Substitutions in a nanobody directed at quinol monooxygenase YgiN

The target is quinol monooxygenase YgiN from Alphaproteobacteria: MSMPKIAIIVDYDIIDGKEAEFTALIHEHARLTLSEEAGCLRFEVVKPIERNGTPIPGKLMLTELYADETALGVHENNPRMPSVRAATAPLLKSMKLTIGTQD

The starting nanobody, numbered sequentially along its chain, is: EVQLLESGGGEVQPGGSLRLSCAASGSTLGWYDNSWYRQAPGKQREWVSTITSGGKLQYAESVKGRFTISRDNAKNTLYLQMSSLRAEDTAVYYCARVDEDYGPGSSFTIYWGQGTLVTVKP

Computed backbone of the complex, before any changes:
Amino acid sequence: MSMPKIAIIVDYDIIDGKEAEFTALIHEHARLTLSEEAGCLRFEVVKPIERNGTPIPGKLMLTELYADETALGVHENNPRMPSVRAATAPLLKSMKLTIGTQD
Amino acid sequence: EVQLLESGGGEVQPGGSLRLSCAASGSTLGWYDNSWYRQAPGKQREWVSTITSGGKLQYAESVKGRFTISRDNAKNTLYLQMSSLRAEDTAVYYCARVDEDYGPGSSFTIYWGQGTLVTVKP
Repeated sequence: MSMPKIAIIVDYDIIDGKEAEFTALIHEHARLTLSEEAGCLRFEVVKPIERNGTPIPGKLMLTELYADETALGVHENNPRMPSVRAATAPLLKSMKLTIGTQD
Repeated sequence: EVQLLESGGGEVQPGGSLRLSCAASGSTLGWYDNSWYRQAPGKQREWVSTITSGGKLQYAESVKGRFTISRDNAKNTLYLQMSSLRAEDTAVYYCARVDEDYGPGSSFTIYWGQGTLVTVKP
């Protein structure tokens, strides 16, 4: 029986006027995570849009995929995580994180 | 409705001290992580200190040994005692209530106060 991949979806609600700064930080975090963590299979930045294509202000999402729980643990314990949290949290009104399994 | 109101800011000479207060209404501060942040003119908002719901104290390296965070649960008030103040401590100071864990695998909401200005004369 194979171990399930672990998917993470993050929904960010960004402080007014901080979207550009926050987005830049998240793209760099995505780039470094994919570069550093062999067990990170997907780390994509998603800009929510209306069905007509209009960007939804102040919102950003991540879609992440890890090979297994061990790979997720590597991500959670990445030495950069405290710095990422320190730089990003002051730019947010909220963050909602959903964890699931993916075949 | 959660409301946070900072007070205690003002002008001070280098080497001086101030105590900031953050009075909370609409919730119990002690059930959550509570933090101080600051924002100097033209700079990004930066973390200063946190007292966790479990009472653990955390400080930014730039303020360690000079600032002390505390919470009075009976008064539902968060404090920041600042000493040995320097010109680079000049900023608007914000208190924040954090409703969830900051770690990966958790969600959070941050309730921000409106800020209190601290000016340390050059």

All structures and effects described here are computed predictions rather than measurements.

1. The substitution S106Y, in CDR3, gives a far better predicted binder than the starting design. The serine only grazes target M95 and L97, whereas the tyrosine rests against M95 and forms a main-chain hydrogen bond with L97. The ring probably offers the flexible methionine a broad nonpolar surface and helps CDR3 pair with this target strand. The variant becomes the current lead.

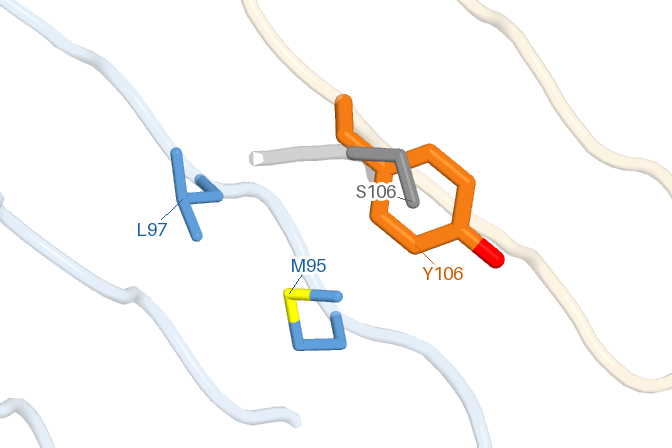
S106Y beside target M95 and L97, with the old side chain in gray, the new one in orange and target residues in blue. In every panel, a dashed line is a polar contact in that particular model; the text follows the consensus of the predictions, so the two can differ.

2. With S107W, the design is a far poorer predicted binder than the current lead. Serine and tryptophan both lie against target K96, so the contacts do not explain the loss. One possibility is that the bulky indole is hard to accommodate beside the paired backbones.

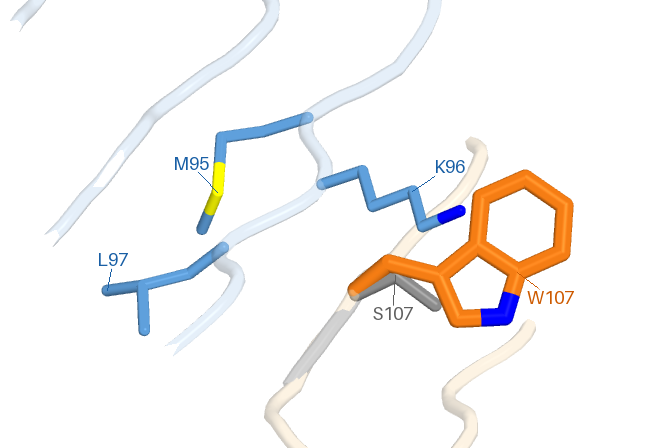
S107W with target M95, K96 and L97.

3. Combining F108Y and I110Y yields a much poorer predicted binder. In the current lead, F108 sits against target L92, S94 and M95, while the backbones of binder residues 108 and 110 hydrogen-bond to target M95 and K93, respectively. The variant cannot be placed reliably on the target. A hydroxyl at 108 might be costly to bury, but either substitution could be responsible.

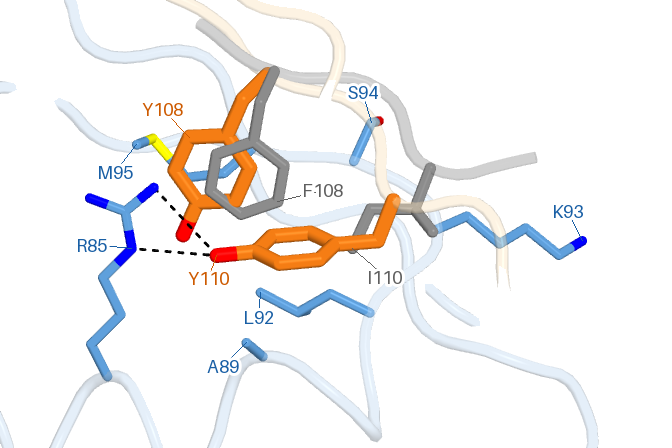
F108Y and I110Y with target R85, A89 and L92 to M95.

4. G105W makes a poorer predicted binder. The glycine scarcely reaches target L97. The tryptophan gains contact with target K96 and T98, but binder framework residue W112 loses its contact with target I15. Fitting a large ring at one end of the interface may therefore disturb packing at the other.

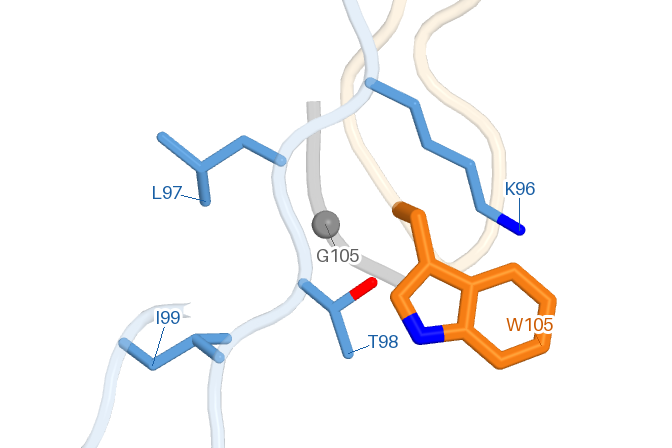
G105W with target K96, L97, T98 and I99.

5. The pair S107R and T109Y produces a far poorer predicted binder. The small hydroxyl-bearing residues of the current lead meet target K96 and S94, respectively, and their replacement leaves the binding mode uncertain. An arginine could repel the target lysine, and a tyrosine could crowd the strand, but this trial does not separate the two.

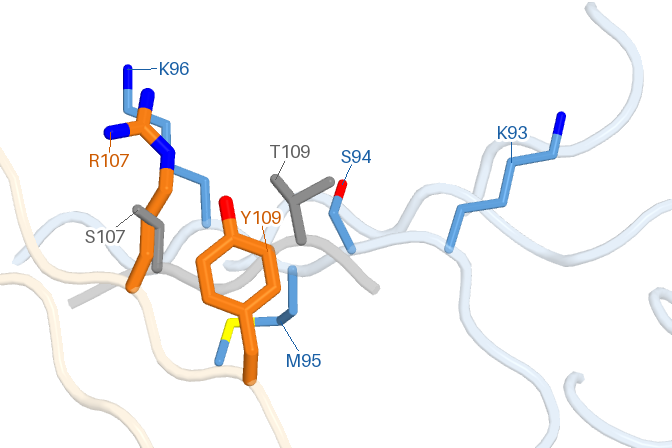
S107R and T109Y with target K93 to K96.

6. The variant carrying Y106R and T109G is a much poorer predicted binder, with no dependable placement on the target. It gives up both the ring that covers target M95 and the threonine that meets target S94. Lost packing and the added flexibility of glycine are plausible causes, though their shares are unknown.

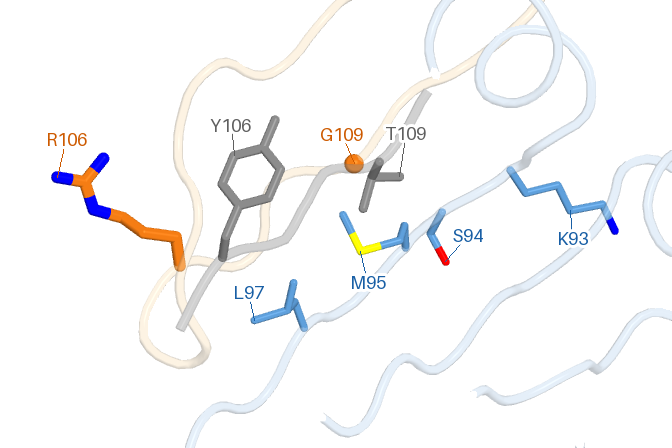
Y106R and T109G, laid onto the current lead's pose, with target K93, S94, M95 and L97.

7. Y106L gives a far poorer predicted binder. Leucine keeps the main-chain hydrogen bond with target L97 but loses the packing against target M95. The backbone bond and a hydrophobic side chain thus appear insufficient, which suggests that the reach or flat face of tyrosine matters here.

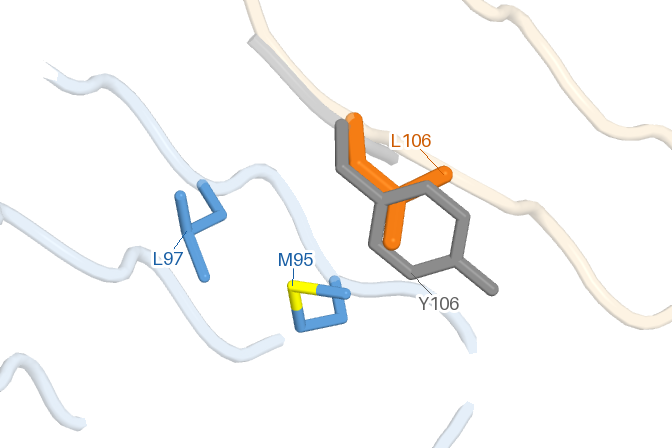
Y106L with target M95 and L97.

8. Together, S107I and I110Q make a much poorer predicted binder. In the current lead, S107 touches target K96 and I110 pairs with the backbone of target K93, but the variant's pose is too uncertain for contacts to be assigned. Branching at 107 may crowd the interface, or losing the strand-favoring isoleucine at 110 may loosen CDR3.

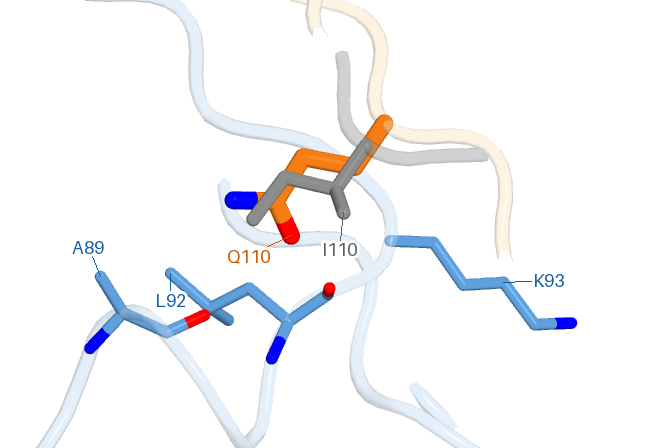
I110Q, with the variant laid onto the current lead's pose, beside target A89, L92 and K93.

9. W31G in CDR1 and Q58K in CDR2 give a better predicted binder. Neither position makes a consistent contact with the target before or after the change, so the contacts offer no explanation, and neither substitution can be credited alone. Both are carried forward with S106Y as the current lead.

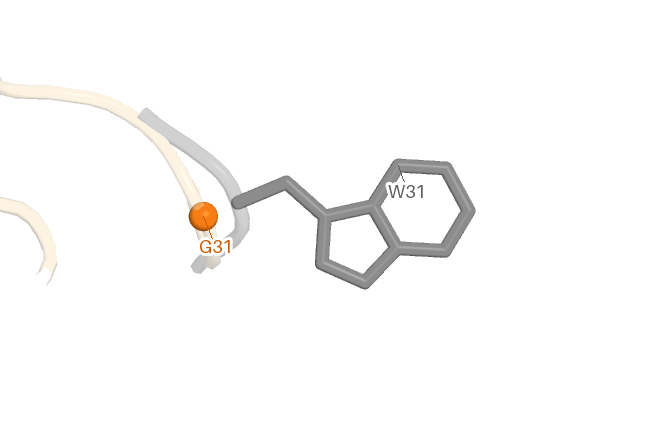
W31G, with no target residue near enough to be drawn.

10. I110E results in a far poorer predicted binder. The isoleucine pairs through its backbone with target K93. The glutamate instead forms a salt bridge with target R85 and both touches and backbone-bonds to target M95, as the nanobody adopts a different pose. The new charge pair apparently does not compensate for losing the original alignment of the strands.

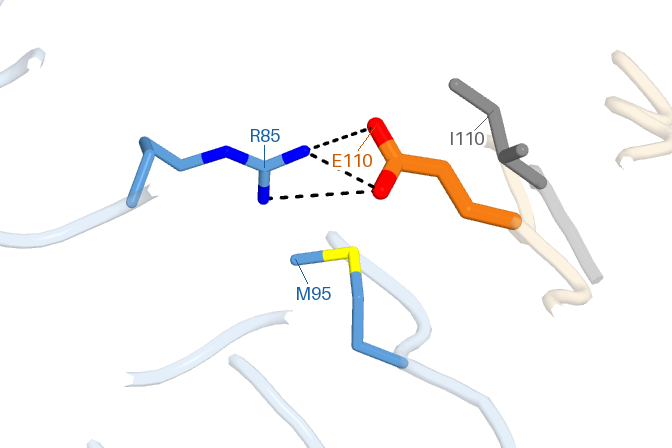
I110E with target R85 and M95, the current lead laid onto the variant's pose.

11. With S107Y, the nanobody is a much poorer predicted binder. The serine contacts only target K96, while the tyrosine spreads over target S94, M95 and K96. These added contacts do not account for the decline, although the result agrees with trial 2 in suggesting that bulk is unwelcome at this position.

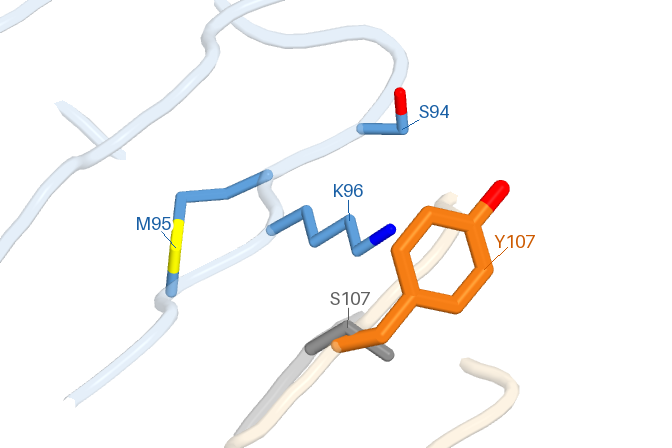
S107Y with target S94, M95 and K96.

12. G105N leaves predicted binding essentially unchanged. A glancing contact with target L97 gives way to packing against target T98, without evident benefit. Binder position 105 seems to tolerate a modest polar side chain more readily than tryptophan. The current lead keeps its glycine.

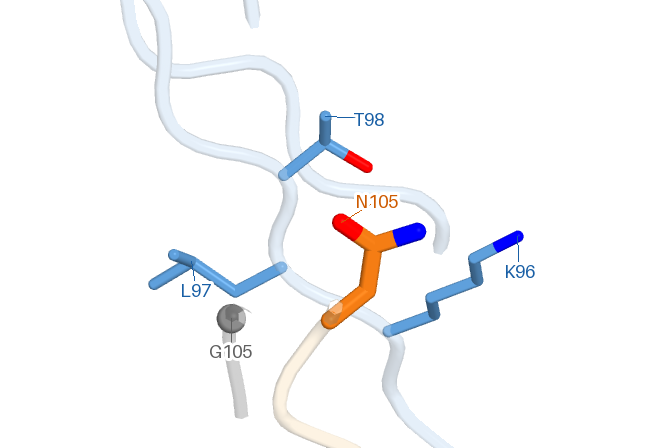
G105N with target K96, L97 and T98.

13. V98L with T109D gives a comparable predicted binder. Binder residue 98 has no persistent target contact in either form, and the aspartate only brushes target K93 and S94, where the threonine sits against S94. Unless the two substitutions offset each other, the threonine's packing contributes little. Neither is retained.

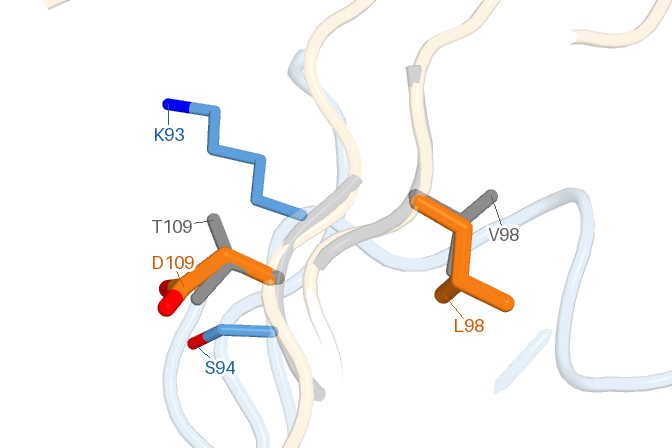
T109D and V98L with target K93 and S94.

14. S107T makes a poorer predicted binder. Threonine preserves the contact with target K96, but the current lead's hydrogen bond from framework Q39 to target K18 disappears. Even one added methyl group may shift the nanobody enough to affect a contact elsewhere.

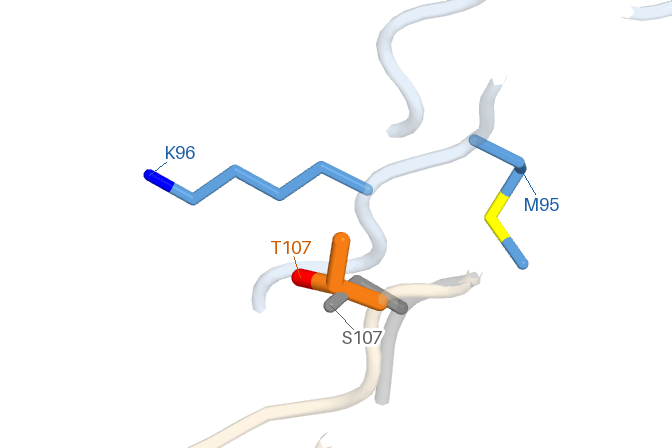
S107T with target M95 and K96.

15. The combination of T109S and I110E is a far poorer predicted binder. The pose changes, moving binder residue 109 from target S94 to K96 and the backbone bond of residue 110 from target K93 to M95. The glutamate also lies against M95 and forms a salt bridge with target R85. Because I110E alone gives the same two-residue slip at 110 in trial 10, it is the likelier cause.

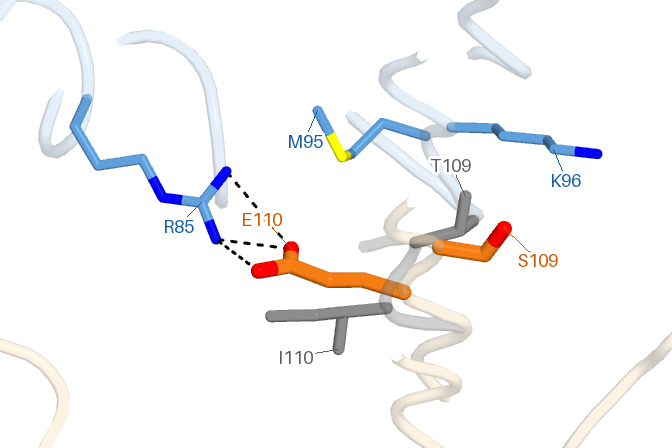
I110E and T109S with target R85, M95 and K96, the current lead laid onto the variant's pose.

16. S107W, now in the presence of W31G and Q58K, again gives a far poorer predicted binder. As in trial 2, both side chains contact target K96, leaving the cause unresolved. The preference for serine holds in both backgrounds.

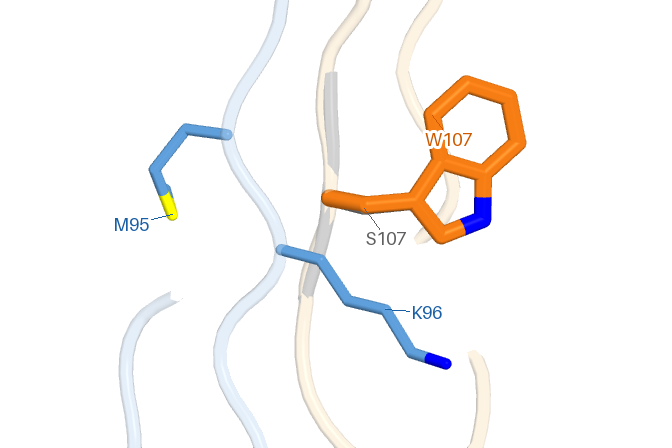
S107W with target M95 and K96.

The highest-ranked design is that of trial 9, which carries W31G, Q58K and S106Y. It is a far better predicted binder than the starting nanobody, and its interface is modelled with confidence.

Its sequence is: EVQLLESGGGEVQPGGSLRLSCAASGSTLGGYDNSWYRQAPGKQREWVSTITSGGKLKYAESVKGRFTISRDNAKNTLYLQMSSLRAEDTAVYYCARVDEDYGPGYSFTIYWGQGTLVTVKP

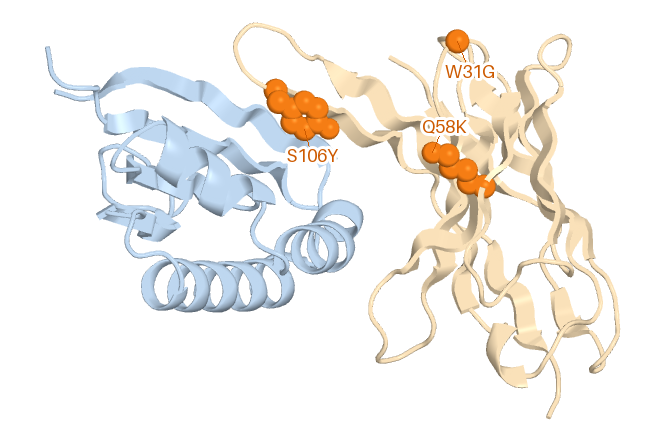
The whole final complex, with the target in pale blue, the binder in pale orange and the side chains that differ from the start as orange spheres.

The predictions favor a binder whose CDR3 runs alongside the target strand from K93 to L97, with main-chain hydrogen bonds joining binder Y106, F108 and I110 to target L97, M95 and K93, respectively. Tyrosine is the best residue tried at 106, probably because it covers target M95. Phenylalanine at 108 lies against target L92, S94 and M95, although it is never varied alone. The framework completes the interface: binder Y37, R45 and W112 gather around target P90, W112 also meets target I15 and hydrogen-bonds to the backbone of target L92, and binder Q39 hydrogen-bonds to target K18.

At the intervening binder positions, the predictions favor small side chains: serine at 107, glycine or asparagine at 105, and threonine or possibly aspartate at 109. They also favor G31 and K58 as a pair, for reasons the contacts do not reveal. They disfavor larger residues at 107, tryptophan at 105, leucine at 106 and glutamate in place of isoleucine at 110. Against this target, preserving the alignment of the strands and the framework contacts appears to matter more than adding side-chain contacts.